Mutations in a nanobody designed against a recombinase zinc beta ribbon protein

The target is a recombinase zinc beta ribbon domain-containing protein from Bacillota, and the sequence used may represent only one domain of it. The site combines a helix, the loop that follows it, and the strand and short helical segment near the C terminus. The binder is a 118-residue nanobody (VHH). All structures and binding outcomes described here are computational predictions, and none comes from an experiment.

Target sequence: MSLLKGLIYCSKCGKKHKFKKRAKKHTYVCSTYDNYGANHCSRNQINEDEVLWLISGHFNIFEDEIDRSFIQDNISKIIGNPESEEVKVIYKNGEESIYSSSLIIR

Starting nanobody: QVQLVETGGGLVQPGGSLKLSCAASGSDIRIYAMGWYRQAPGKQRELVATMRSPDNIDSEDSVKGRFTISRDNAKNTVYLQMNSLKPEDTAVYYCNAIKLGSGVTEYWGQGTQVTVSS

Predicted starting complex, target first:
């Protein structure tokens, strides 16, 4: 199940990300890049499991407590920045969480 | 506030084995990415292995096949099983916990010495 479908936006072009399932991994890529290629936008790939980890840390809950209902009740939108490689989650209560792929364990 | 305490270090002969433990208190390790780092004299601290979940494990190439990270959630403890030890594995081994949220939360243990020498 794609938990984050329809919630992720590319900061470069403003368009939503498309869901991509590769084997067991749920990923999201910029729709402009996916439709028109690198000359029009960046791939800006976002991994669902990393976003769920960010959300779990924000609420101090386990990742398996995050289902579609929890997402719909708590998440306003998610913004991926392909230049900084930052991902921002904007919560319905006005709070925000940010991570960078460079902060993910290397 | 999380505290991490490493145990299990010591002196071992080449080819030997050790199992390091990192007991955490103050929070549940399941919400953290848990990791082992090491620092040899005169070198930069380097990643050895990390674990966020059983399906999200990574390790440095030089230790793949020899070192295994694992955890026991009931004991709130993460382990590093080190097999086929070599003199170049001699270092202080550190436990690390990282949680993302409104910012990055990171904790380090005090370290445990591993010495591989005949």

Residues are numbered sequentially along each chain, not by an antibody scheme, and mutations are always in the binder. In the starting model, CDR1 gathers around target F62, CDR2 reaches target D49, W53, E63 and I105, and CDR3 lies between the helix and the C-terminal segment. Each mutant is built on the running best and compared with it.

(1) D28I, in CDR1, is expected to reduce affinity sharply. Binder D28 rests against target F62, but the mutant yields no reliable bound structure, so its contacts are unknown. An aspartate here may help shape the loop in a way that a branched hydrophobic residue cannot. The starting design remains the running best.

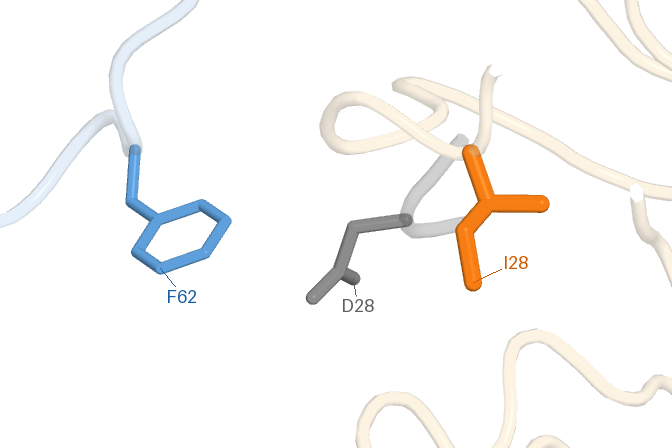
D28I beside target F62, with the mutant laid onto the earlier design's pose; in the close-ups the old side chain is gray, the new one orange and target residues blue. Throughout, dashed lines are the polar contacts of just the one model drawn; the text follows the consensus of the predictions, so the two can differ.

(2) L100F, in CDR3, is computed to be strongly favorable. The leucine contacts target W53, L54 and Y99, and the phenylalanine keeps all three while reaching target L103 and I104. The larger ring probably fills this hydrophobic pocket more completely. Binder framework residue Y37 also gains a hydrogen bond to the backbone of target I104, although binder R52 loses its salt bridge to target D49. This mutant becomes the running best.

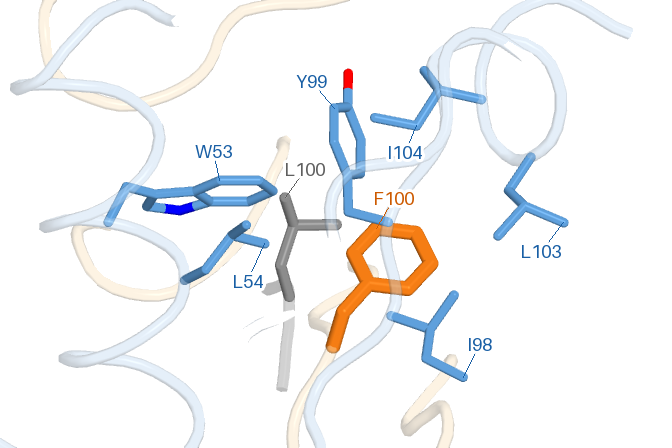
L100F with target W53, L54, I98, Y99, L103 and I104.

(3) R30K, in CDR1, is expected to reduce affinity greatly. Like the arginine, the lysine lies against target F62, and it adds a salt bridge to target D64. Elsewhere, binder L47 loses its backbone hydrogen bond with target R106, and binder S53 and P54 lose their contacts with target E63 and D49. Positive charge alone thus seems insufficient, perhaps because the flat guanidinium group of arginine helps to seat the loop. The mutation is dropped.

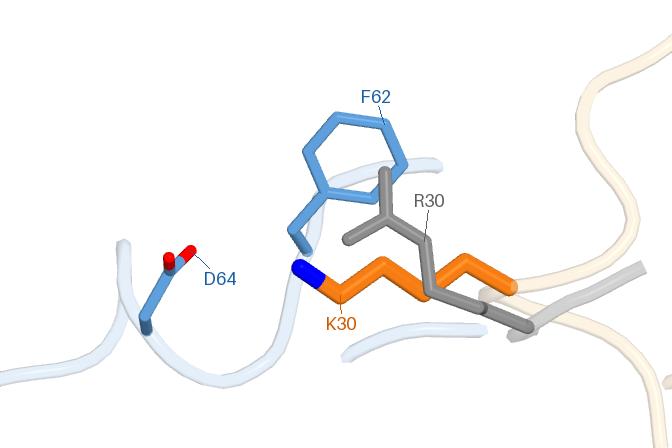
R30K with target F62 and D64.

(4) Together, I31L in CDR1 and D58K in CDR2 are computed to be highly unfavorable. L31 retains contact with target N60 and F62 and adds I61, but lacks the backbone hydrogen bond that I31 makes to target W53. Binder D58 lies against target I105, whereas K58 finds no stable partner. Binder Y37, L47 and T50 also lose contacts with the target's C-terminal residues. The cost cannot be assigned to either mutation, and neither is kept.

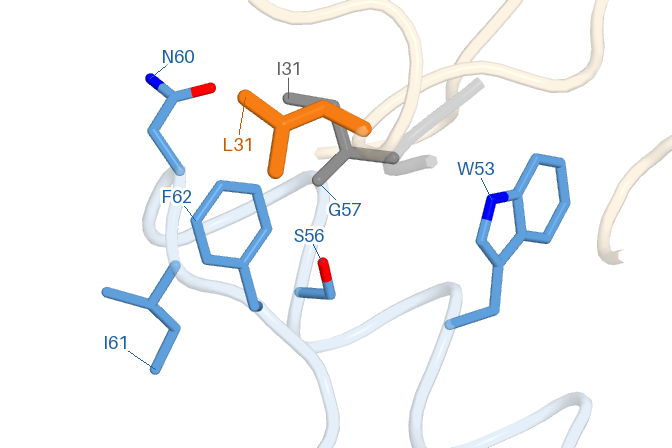
I31L with target W53, S56, G57, N60, I61 and F62.

(5) For N96Y, at the base of CDR3, a large reduction in affinity is expected. The asparagine only grazes target R106, and the tyrosine makes no persistent contact with the target. Binder L47, S53 and P54 lose the same contacts as in mutant 3, suggesting that the bulky ring disturbs how the nanobody sits. N96 is retained.

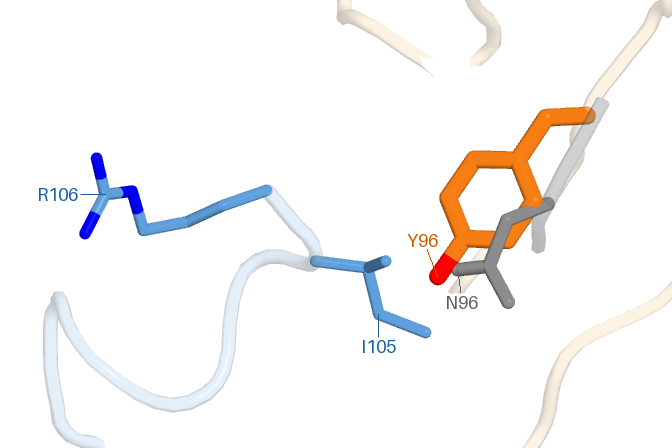
N96Y with target I105 and R106.

(6) The pair R30I and I98F is computed to be very unfavorable. Beforehand, binder R30 lies on target F62, and binder I98, in CDR3, lightly brushes target W53, L103, I104 and R106. The mutant cannot be placed on the target with confidence, so contacts offer no explanation, and either mutation could be responsible. Both are discarded.

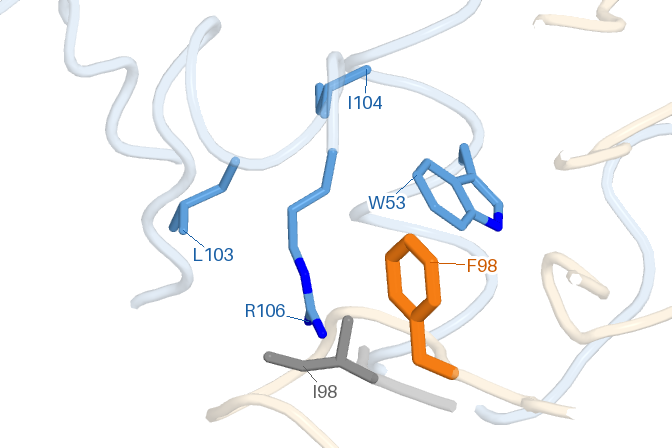
I98F with target W53, L103, I104 and R106.

(7) I31F is expected to enhance affinity. The isoleucine touches target N60 and F62, while the phenylalanine spreads across target S56, G57, N60, I61 and F62. The backbone hydrogen bond to target W53 passes from binder position 31 to R30. A broad, rigid ring appears to suit the end of the helix, where the small target residues S56 and G57 leave room. I31F joins L100F in the running best.

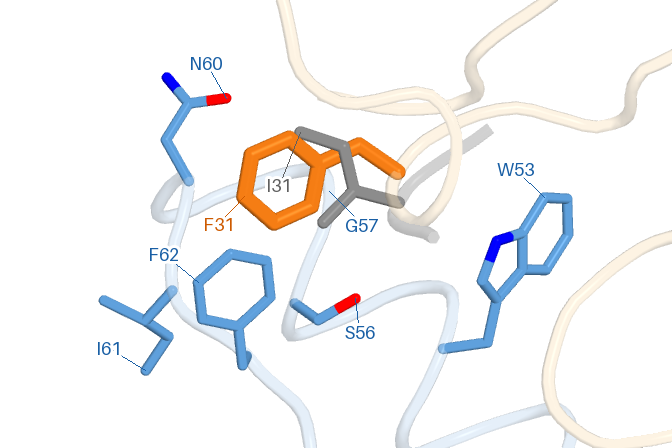
I31F with target W53, S56, G57, N60, I61 and F62.

(8) With D58P, affinity is expected to fall. The aspartate's contact with target I105 is gone, the proline makes no lasting contact in its place, and binder S53 leaves target W53. Proline also lacks a backbone NH and may distort the strand leaving CDR2. The running best is unchanged.

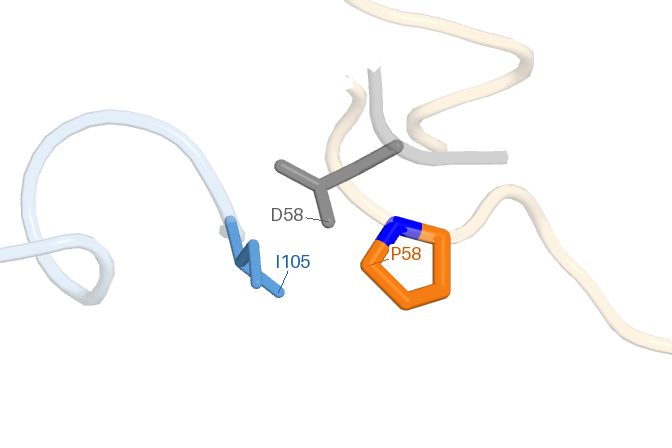
D58P with target I105.

(9) T50I in CDR2, combined with S102R in CDR3, is computed to be unfavorable. Binder T50 sits against target I104, which I50 scarcely reaches. R102 replaces the serine's marginal contacts with a salt bridge to target E95, and it both rests on target H58 and hydrogen bonds to its backbone. However, binder A33 loses target I104 and binder S53 loses target W53. The gains at the edge may fail to offset looser packing in the center, though the two mutations are not separated. Neither is carried forward.

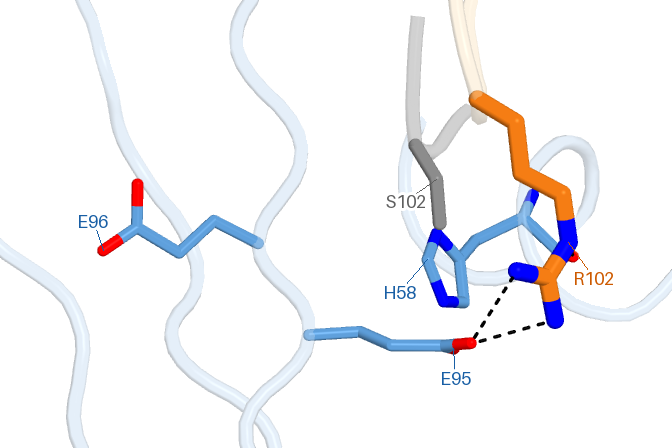
S102R with target H58, E95 and E96.

(10) F31M is expected to reduce affinity. Methionine still contacts target N60, I61 and F62 but gives up S56 and G57, and binder R52 loses a salt bridge to target E50. Isoleucine and leucine also miss target S56 and G57, which supports the inference that covering them takes a ring. F31 stays.

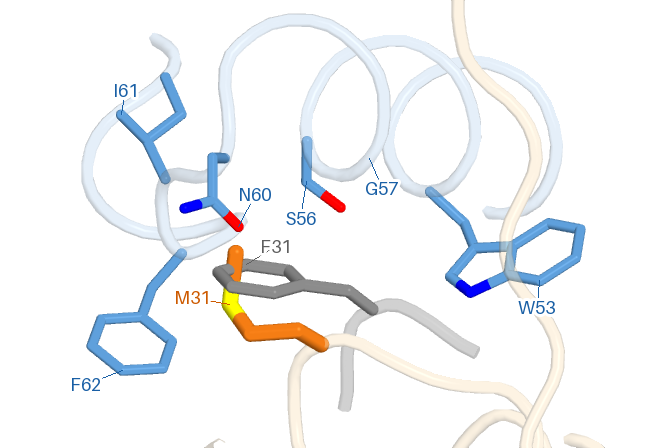
F31M with target W53, S56, G57, N60, I61 and F62.

(11) The computed effect of R52F, in CDR2, is unfavorable. The arginine forms a salt bridge with target E50, lies against target W53 and hydrogen bonds to target Y99. Phenylalanine contacts target E50, W53 and I104 but can make neither polar interaction. This acidic part of the helix probably needs a charged partner as well as packing, and R52 is kept.

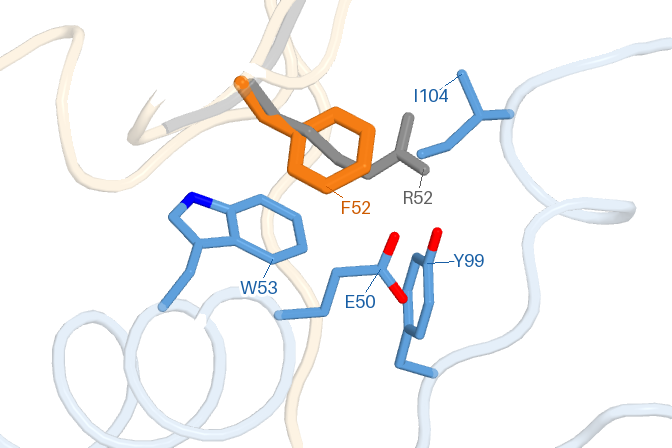
R52F with target E50, W53, Y99 and I104.

(12) D58E and G101S, made together, are expected to enhance affinity. E58 keeps the negative charge but touches target I105 more lightly than the aspartate does. In CDR3, the backbone hydrogen bond from G101 to target S97 gives way to a hydrogen bond from S101 to target H58. Binder I98 settles against target L103, and binder F100 trades target L54 for target I98. The new bond and the adjusted CDR3 packing are plausible causes, but neither mutation is tested alone. Both enter the running best.

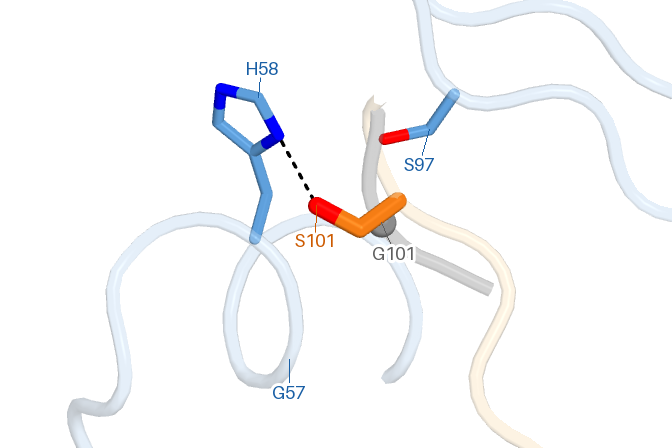
G101S with target G57, H58 and S97.

(13) I98K is computed to be unfavorable. The isoleucine lies against target L103, whereas the lysine moves to target I104 and hydrogen bonds to the backbone of target I104 and R106. Binder V104 loses target L103, and binder L47 loses its backbone bond with target R106. The new bonds may not repay the cost of putting a charge in a largely hydrophobic area. The mutation is not adopted.

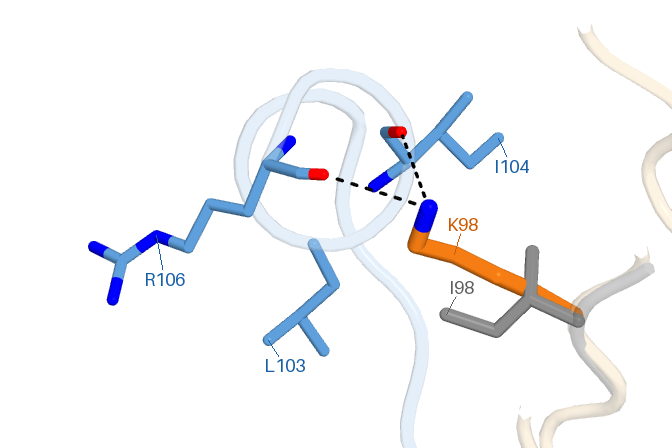
I98K with target L103, I104 and R106.

(14) F100Y is expected to reduce affinity. The tyrosine keeps target W53, Y99 and L103 but loses target I98 and I104, and binder I98 and V104 both come away from target L103. The added hydroxyl makes no hydrogen bond to the target and probably fits the nonpolar pocket poorly. F100 remains.

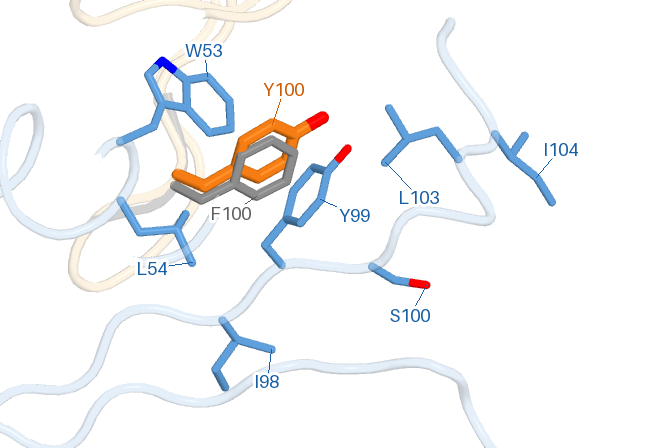
F100Y with target W53, L54, I98, Y99, S100, L103 and I104.

(15) The CDR1 double mutant D28K and R30L is computed to be unfavorable. Both positions still touch target F62, but L30 lacks the backbone hydrogen bond that R30 makes to target W53, and binder L47 again loses its bond with target R106. The individual effects are unresolved, although mutants 1 and 3 suggest that both positions are sensitive. D28 and R30 are retained.

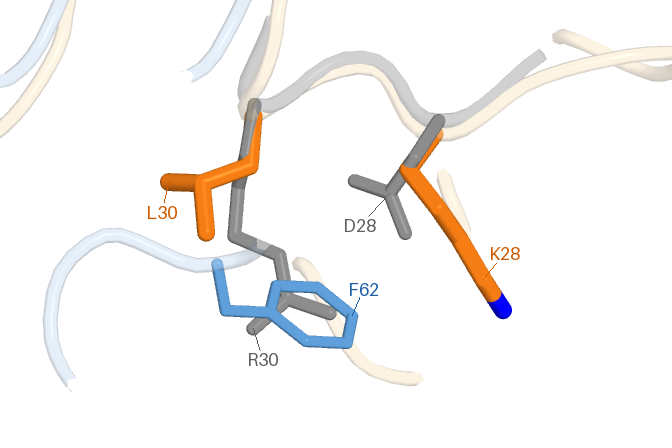
R30L and D28K with target F62.

(16) S102I is expected to leave affinity essentially unchanged. The serine only skims target H58, E95 and E96, while the isoleucine makes fuller contact with target H58 and E95. Extra contact on this polar rim seems to be worth little, which also fits mutant 9. The running best keeps S102.

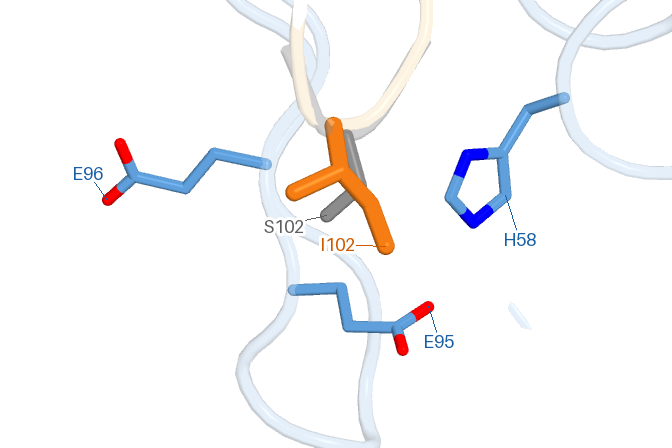
S102I with target H58, E95 and E96.

(17) I98L is computed to be roughly neutral. The side chain shifts from target L103 to target I104, while binder F100 and V104 each lose a contact. Given the result with lysine, an aliphatic side chain seems to matter more here than its branching. Isoleucine stays in place.

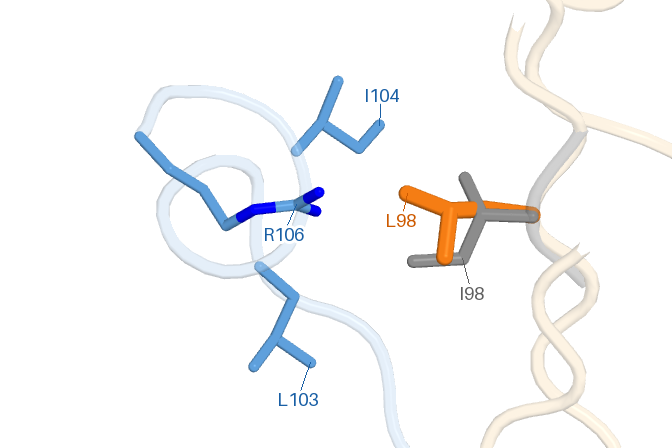
I98L with target L103, I104 and R106.

(18) A reduction in affinity is expected for Y32M, in CDR1. Both residues make only glancing contact with target W53, so direct contacts do not explain the result. Neighboring binder F31 loses target S56, and binder L47 loses its bond with target R106, hinting that the tyrosine supports the binding geometry indirectly. Y32 is kept.

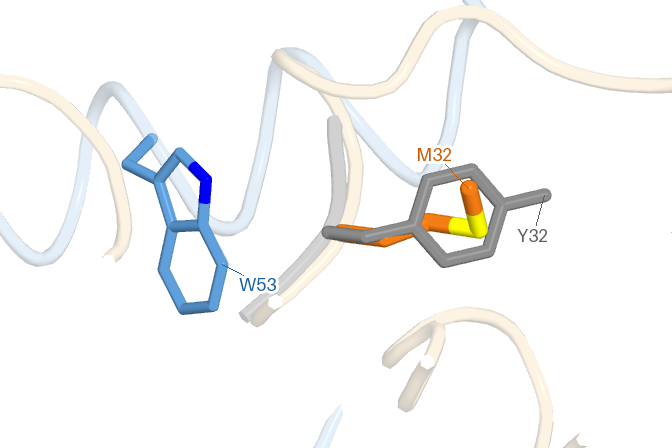
Y32M with target W53.

(19) P54T, in CDR2, is expected to make no appreciable difference to affinity. The threonine preserves the proline's contact with target D49 and adds packing and a hydrogen bond with target E50. Binder A33, R52 and S53 lose packing on target I104, Y99 and W53, respectively, which may cancel the gain. The running best is unchanged.

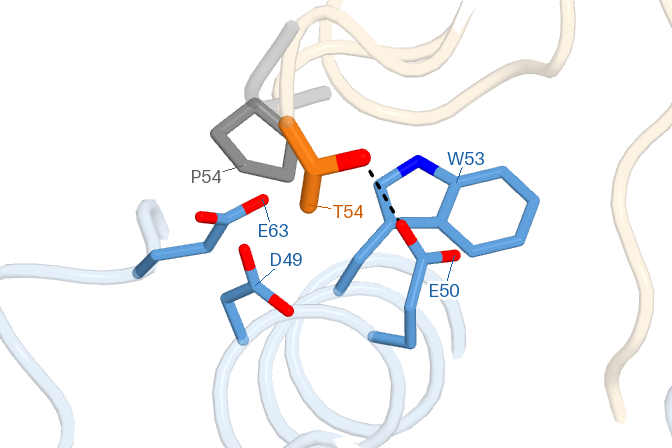
P54T with target D49, E50, W53 and E63.

The best design overall is mutant 12, which carries I31F, D58E, L100F and G101S. Its interface is modelled with confidence, and it is predicted to bind far better than the starting nanobody.

Final nanobody: QVQLVETGGGLVQPGGSLKLSCAASGSDIRFYAMGWYRQAPGKQRELVATMRSPDNIESEDSVKGRFTISRDNAKNTVYLQMNSLKPEDTAVYYCNAIKFSSGVTEYWGQGTQVTVSS

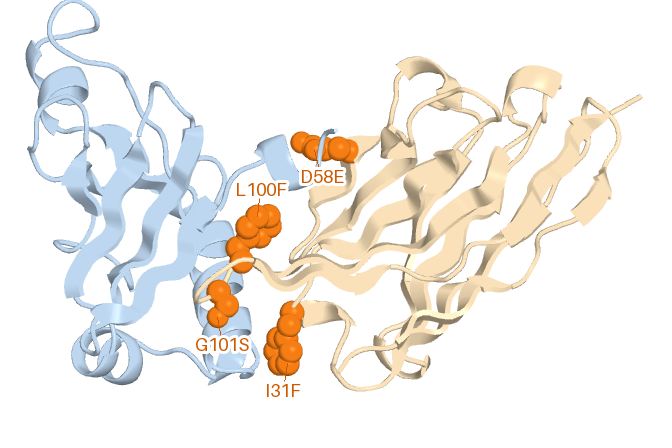
The whole final complex, with the target in pale blue, the binder in pale orange and the side chains that differ from the start as orange spheres.

Against this target, the predictions favor two phenylalanines on the binder. F100 fills the hydrophobic pocket formed by target W53, I98, Y99, L103 and I104, and does better than leucine or tyrosine. F31 covers target S56, G57 and N60 to F62, and does better than isoleucine or methionine. Beside them, the models favor arginine at binder position 52 to pair with target E50, D28 and R30 against target F62, and isoleucine or leucine at binder position 98. Binder S101, which bonds to target H58, is favored as a pair with E58. Binder positions 54 and 102 each tolerate a substitution without predicted gain.

The predictions argue against a charge at binder position 98, proline at 58, a bulky ring at 96 and replacement of Y32. They also disfavor new peripheral salt bridges that come at the expense of existing contacts. Many unfavorable mutants lose the backbone hydrogen bond between binder framework residue L47 and target R106, so keeping it appears to be a useful sign that the nanobody remains well seated.